# Changing a minibinder against a HIT family hydrolase

The target, a diadenosine tetraphosphate hydrolase from Chromatiaceae: MTGFELHPRLAADTHRLAESPDSLLLLMNNALLPWFILVPKTRELELHRLESGMRQRVRDAMDAVAGFLEAEFRPDKLNIATIGNLVPQLHIHMIGRFRHDFCWPNPAWGRPERQVYEAREVARIRAGVRVLPGYAVAI

The starting 64-residue binder: MSEEDDERYLYLYMYDKRKRRPYSNRIVKKDYEYLVKLVRLLSKIMPDIKYTFVRPDGEVILEI

Predicted starting complex, target first:
Amino acid sequence: MTGFELHPRLAADTHRLAESPDSLLLLMNNALLPWFILVPKTRELELHRLESGMRQRVRDAMDAVAGFLEAEFRPDKLNIATIGNLVPQLHIHMIGRFRHDFCWPNPAWGRPERQVYEAREVARIRAGVRVLPGYAVAI
Amino acid sequence: MSEEDDERYLYLYMYDKRKRRPYSNRIVKKDYEYLVKLVRLLSKIMPDIKYTFVRPDGEVILEI
Repeated sequence: MTGFELHPRLAADTHRLAESPDSLLLLMNNALLPWFILVPKTRELELHRLESGMRQRVRDAMDAVAGFLEAEFRPDKLNIATIGNLVPQLHIHMIGRFRHDFCWPNPAWGRPERQVYEAREVARIRAGVRVLPGYAVAI
Repeated sequence: MSEEDDERYLYLYMYDKRKRRPYSNRIVKKDYEYLVKLVRLLSKIMPDIKYTFVRPDGEVILEI
């Protein structure tokens, strides 16, 4: 999409991992949970309004990221949601959850607990997502 | 992750296009040359699998 710009709040809170023609893949800068964010390159604010081809490609990306989450972090559950009450730009949260994580069984959204990633850990995750289809390493 | 881990381990990331499934493994560094040979053979038989070997600090060593 020509003219796509990532919302400043998303940019400030995350590390860029990878980019495809259809989407940007981000890592929330909170190492307490493996928290990925998929941002479709669109001006649409809701998933159901995406053009059908793009909607399928976004779904394929979600499946790939979910698989990576399972393989890399081995969570007990995935929590997947679009919210958008503060940042209306369409973005899909994909979080690996563990029965021993800091807020189980409650949702992680809105929690104040934070732990910044070490740069090397972000770099390793970034390198790992390179195997996923359609992504190039984001700069 | 410790400096001892940096000296012992690598990471092998894989994606199977046919099954649409990623894999992630921490491997013992001394097995690297053996695994590269195995992976190159497997890639000829099963060309739908992508492989990436990565150091703990994120440096990509090899992609197949």

The site is mostly helical. It spans the target's acidic D60, D63 and E72, a largely nonpolar stretch including F68, A127, V131, L132 and P133, and three arginines, R120, R124 and R130. The binder faces it with four strands, a loop and a helix.

All structures and binding effects here are computed, not measured, and may be mistaken. Each mutant is made from the best design so far, called the template, and compared with it.

## K50Y, V54L and E63Q

Do these changes leave predicted binding better or worse? Far worse. In the template, binder K50 hydrogen-bonds to the backbone of target R130, binder E63 forms a salt bridge with that arginine, and binder V54 rests on target A127. The mutant has no reliable pose. Disturbing both links to R130 may be responsible, though the larger leucine could also contribute.

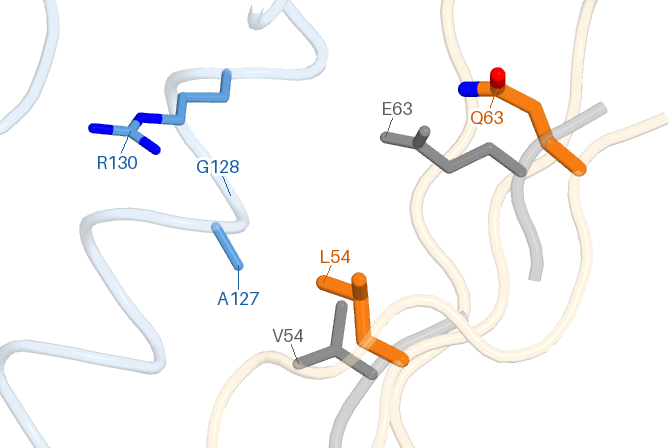
V54L and E63Q near target A127, G128 and R130, with old side chains gray, new ones orange and target residues blue. The close-ups each come from a single predicted structure, whose polar contacts are dashed; the text follows the consensus of the predictions, so the two can differ.

## Y15Q and K50A

Does this pair compromise binding? Yes, severely, according to the prediction. Binder Y15 lies against target V131, L132 and P133, a greasy patch suited to a ring. Glutamine is more polar, and alanine cannot supply K50's hydrogen bond. Either could explain why the mutant cannot be placed with confidence.

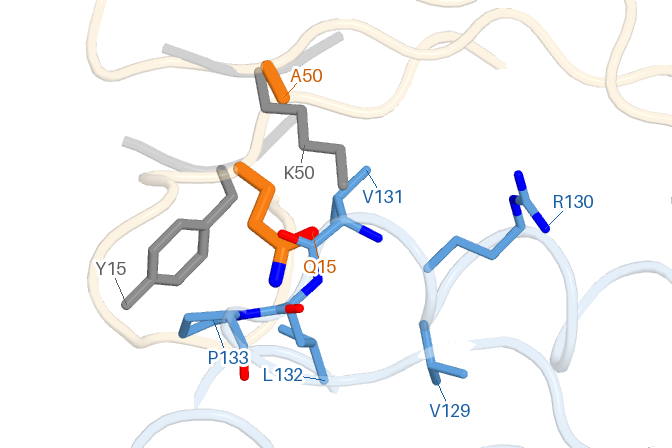
Y15Q and K50A laid onto the template's pose, near target V129 through P133.

## Y15P, P56V and D57S

What happens to binding with these changes? It probably deteriorates sharply, and no clear pose emerges. Proline removes the Y15 ring and a backbone NH, which may disturb the binder's first strand. The loop changes could matter too: binder D57 leans on target R120, while P56 only grazes target R120 and R124.

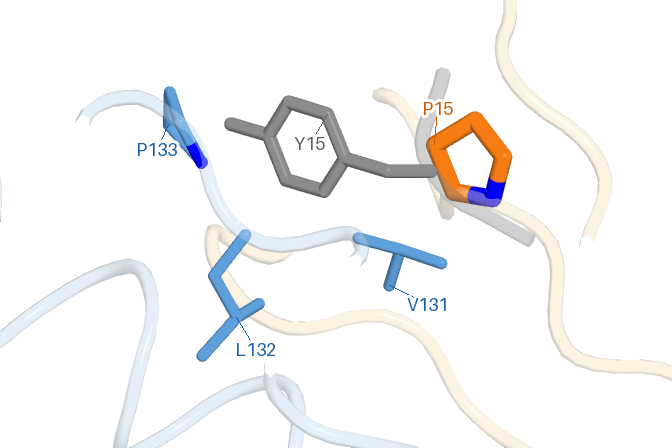
Y15P laid onto the template's pose, near target V131, L132 and P133.

## Y15A and R55L

What consequence would you predict for target engagement? Probably much weaker engagement, with the binding mode uncertain. Binder R55 only brushes target R124, so the likelier cause is alanine failing to cover the patch beneath Y15. Three different replacements now point toward that tyrosine, although none comes alone.

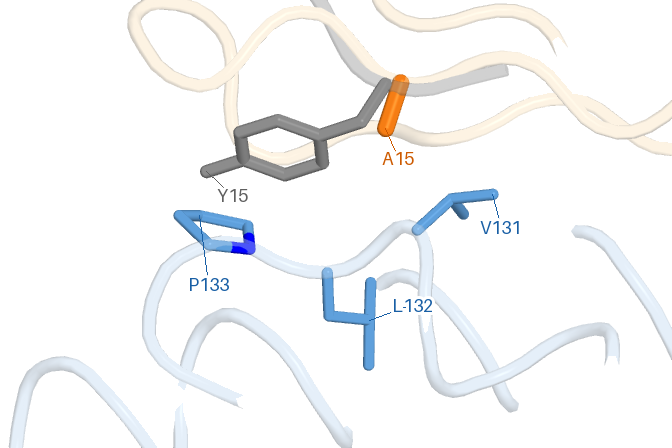
Y15A beside target V131, L132 and P133.

## S2N and T52I

Would these changes be expected to raise or lower binding? Raise it, most likely. Binder T52 hardly reaches target A127 and V131, whereas isoleucine packs against target R130 and V131. It keeps threonine's strand-friendly branching and adds nonpolar surface, which plausibly explains the gain. Position 2 makes no lasting contact either way, and binder R20 loses its salt bridge to target D63. This mutant becomes the template.

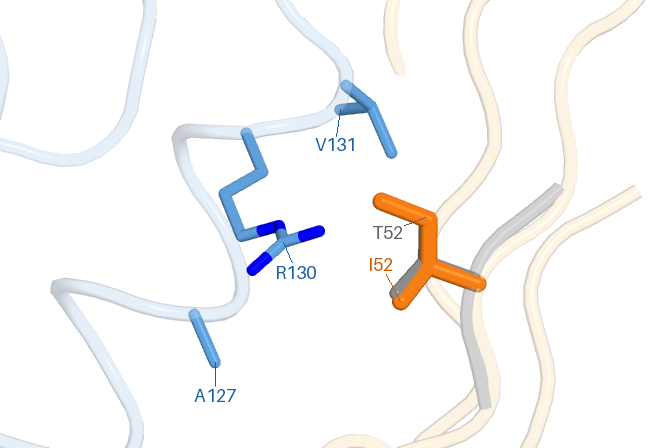
T52I beside target A127, R130 and V131.

## S24E and V60L

Is binding better or worse with this pair? Far worse, by prediction, with no dependable pose. Binder S24 sits against target A71 and E72 and hydrogen-bonds to E72, so glutamate would bring like charges together. Leucine may also alter how binder position 60 rests on target R130.

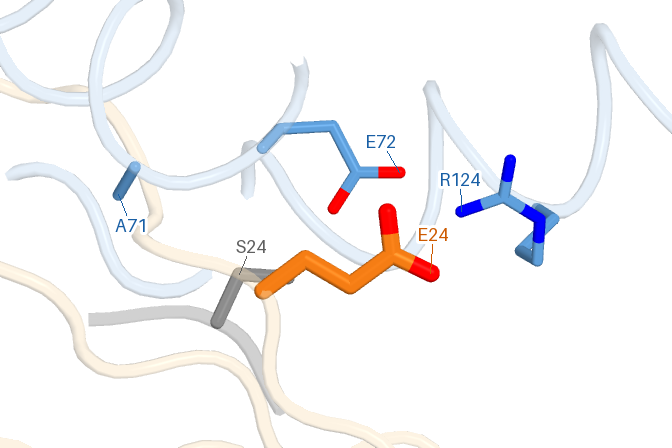
S24E laid onto the template's pose, near target A71, E72 and R124.

## D5E and D57W

Do these changes compromise binding? No, they are predicted to strengthen it. Binder D57 now only skims target R120 and A123, but tryptophan packs on R120, and an aromatic face is a good partner for arginine. Binder N2 also gains contact with R120. Position 5 has no steady target contact before or after, so tryptophan seems the likelier contributor. Both changes enter the template.

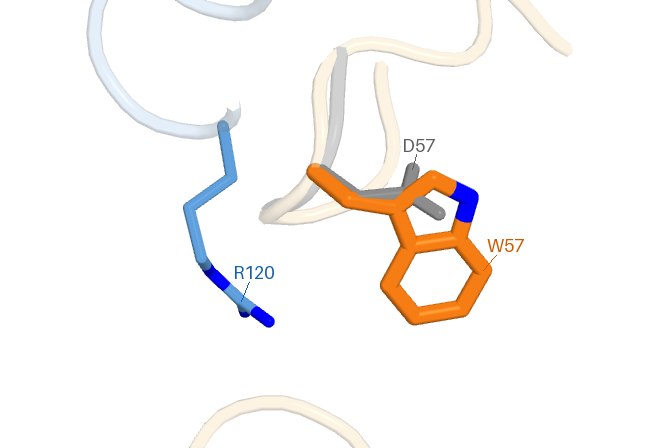
D57W beside target R120.

## I52W and R55S

What happens to binding when the binder carries this pair? It probably falls steeply, and the mutant finds no convincing position. Tryptophan may be too bulky for the space binder I52 fills against target R130 and V131. Binder R55 has little contact with target R124, but its loss cannot be dismissed.

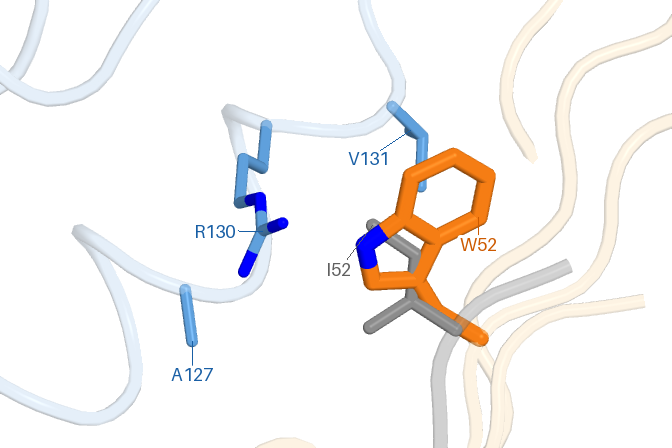
I52W beside target A127, R130 and V131.

## Y11I and K50V

How would these changes affect target engagement? Probably by weakening it greatly. Binder Y11 lays its ring against target R124, and K50 bonds to the target's R130 backbone while touching V131. Isoleucine offers no ring and valine no side-chain donor, so either might account for the unresolved pose.

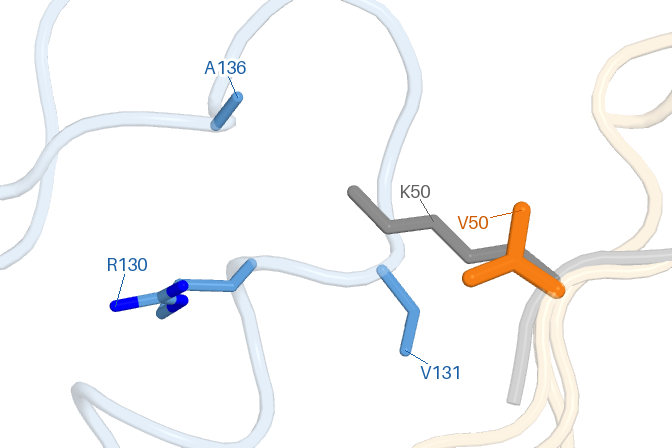
K50V laid onto the template's pose, near target R130, V131 and A136.

## D6N and Y23R

Would this pair raise or lower expected binding? Lower it, most likely. Binder D6 forms a salt bridge with target R120, which neutral asparagine scarcely touches, and binder N2 loses its contact there too. Position 23 only grazes target A71 in either form. Binder Y13 gains a hydrogen bond to target E72, apparently too little to offset the lost charge pair.

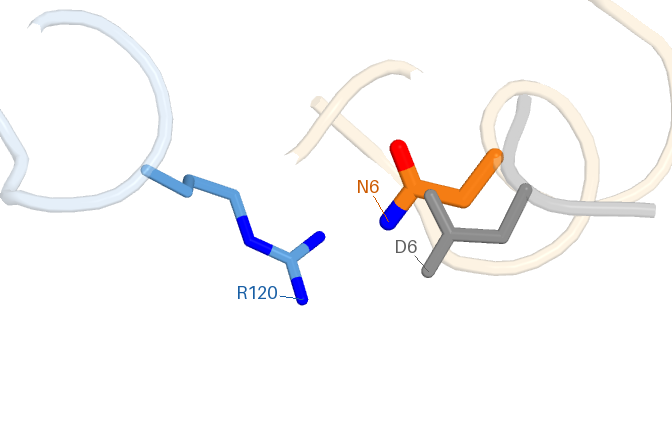
D6N beside target R120.

## V54Q and W57D

Do these changes leave binding better or worse? Worse, the prediction says. Binder V54 and W57 pack on target A127 and R120 respectively, but neither polar replacement holds a steady contact, and the binder adopts a different pose. Nonpolar surface seems useful here, though the two effects cannot be separated.

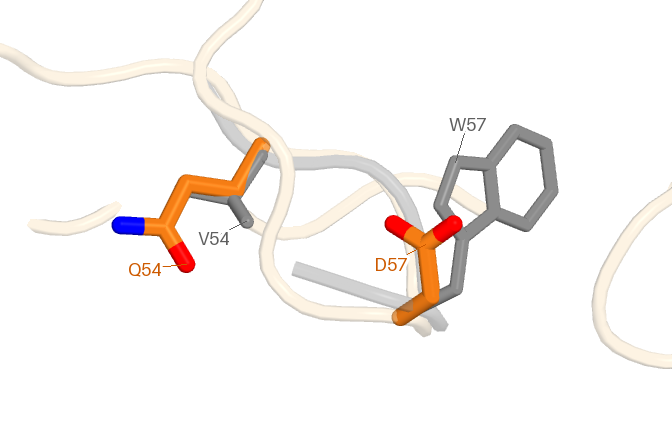
V54Q and W57D, with the old binder laid onto the new pose and no target residue close enough to draw.

## R20I and K50Y

Does this pair compromise binding? Yes, heavily in the prediction, which yields no trustworthy pose. Binder R20 only brushes target D60 in this template, although isoleucine would remove a positive charge near an acidic surface. Tyrosine again displaces the binder lysine that bonds to target R130, a change shared with an earlier large decline.

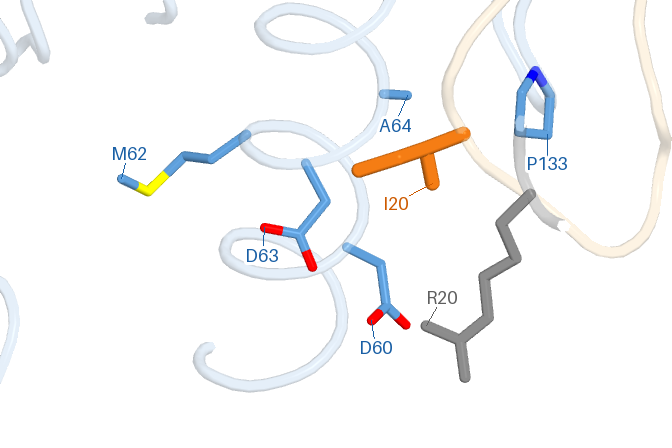
R20I laid onto the template's pose, near target D60, M62, D63, A64 and P133.

## Y11E, R20Q and E63R

What happens to binding with these three changes? It probably deteriorates badly, leaving the placement unclear. The binder gives up Y11's ring against target R124 and R20's charge near target D60. Binder E63, the salt-bridge partner of target R130, becomes an arginine that would tend to repel it. No single change can be blamed.

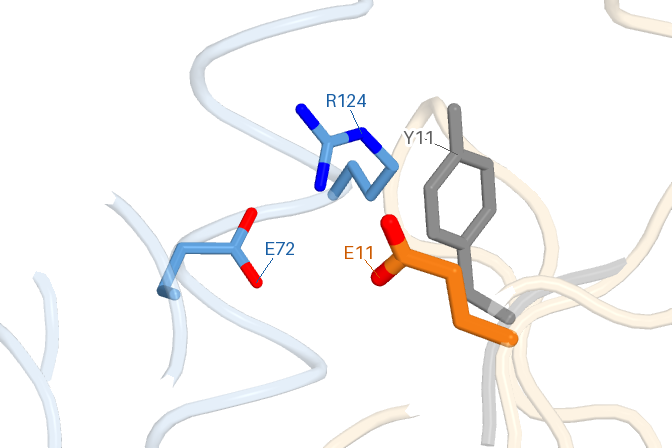
Y11E laid onto the template's pose, near target E72 and R124.

## Y13R and V60I

What would you predict for target engagement here? Probably far weaker engagement, with no settled pose. Binder Y13 packs against target F68, E72, G128 and V131 and hydrogen-bonds to target R124. Arginine would put a charge into this largely nonpolar spot, beside another arginine. That seems more disruptive than enlarging binder V60, which hardly touches target A127 and R130.

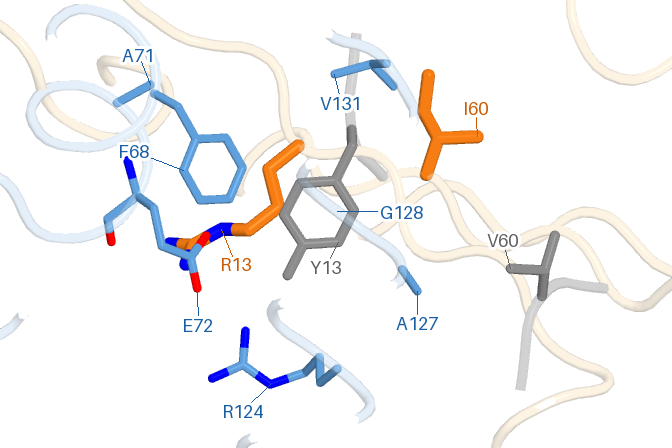
Y13R and V60I laid onto the template's pose, near target F68, A71, E72, R124, A127, G128 and V131.

## S24D and R55V

Would these changes be expected to raise or lower binding? Lower it a great deal, most likely, and the pose is uncertain. Like glutamate earlier, aspartate replaces binder S24's hydrogen-bond donor with a negative charge beside target E72. Repulsion fits both results, though the binder also loses R55 and its faint contact with target R124.

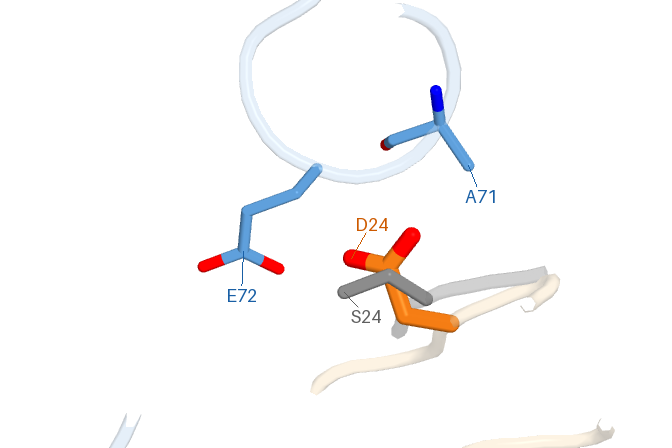
S24D laid onto the template's pose, near target A71 and E72.

## Y11R and I52V

Is predicted binding better or worse with this pair? Far worse, with no credible placement. Arginine swaps the ring of binder Y11 for a like charge beside target R124, while valine trims binder I52's packing surface against target R130 and V131. All three Y11 replacements accompany large declines, suggesting that the ring matters.

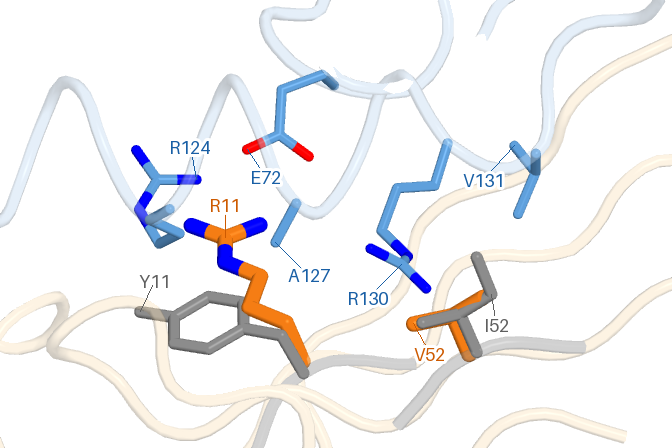
I52V and Y11R near target E72, R124, A127, R130 and V131.

## M1N, P22A and V60I

Do these changes compromise binding? No, they are expected to strengthen it. Binder I60 packs on target A127 and R130, which valine only brushed. Binder P22 lies against target G67, F68 and L132, whereas alanine just grazes G67, F68 and A71, and binder R20 regains its salt bridge with target D63. Position 1 has no stable contact either way. The isoleucine may help, or alanine may relax the strand, but neither is isolated. Tolerance of V60I here also points to Y13R as the earlier problem. All three changes are kept.

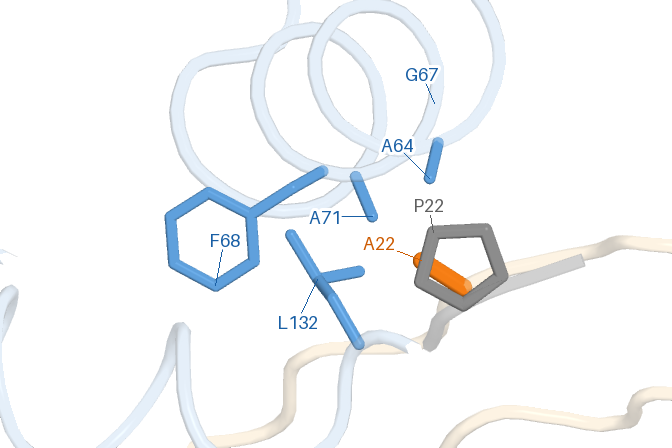
P22A beside target A64, G67, F68, A71 and L132.

## What this target wants

The best design carries M1N, S2N, D5E, P22A, T52I, D57W and V60I. It has a confidently modelled interface and is predicted to bind far better than the start.

Its sequence: NNEEEDERYLYLYMYDKRKRRAYSNRIVKKDYEYLVKLVRLLSKIMPDIKYIFVRPWGEIILEI

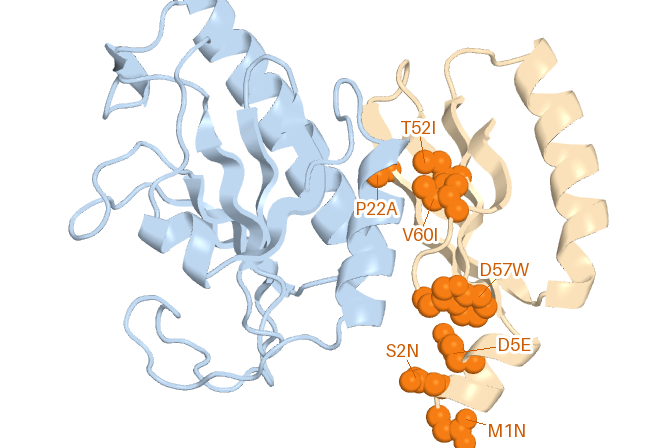
The final complex, with the target pale blue, the binder pale orange and side chains that differ from the start as orange spheres.

Because every mutant combines changes, preferences at single positions are inferences. The predictions favor aromatic binder residues Y11, Y13 and Y15 along target R124, F68 and V131 through P133. Beside them, they favor branched nonpolar binder residues I52, V54 and I60 over target A127, R130 and V131, with binder W57 against target R120.

The favored polar contacts pair binder D6 with target R120, binder E63 with target R130, and binder R20 with target D60 and D63. Binder K50 donates a hydrogen bond to the target's R130 backbone, and the small binder S24 bonds to target E72.

The predictions argue against replacing the three tyrosines or K50, neutralizing binder D6, putting tryptophan at binder position 52, or making positions 54 and 57 polar together. They also disfavor like charges: acids at binder position 24, and arginines at binder positions 11, 13 and 63.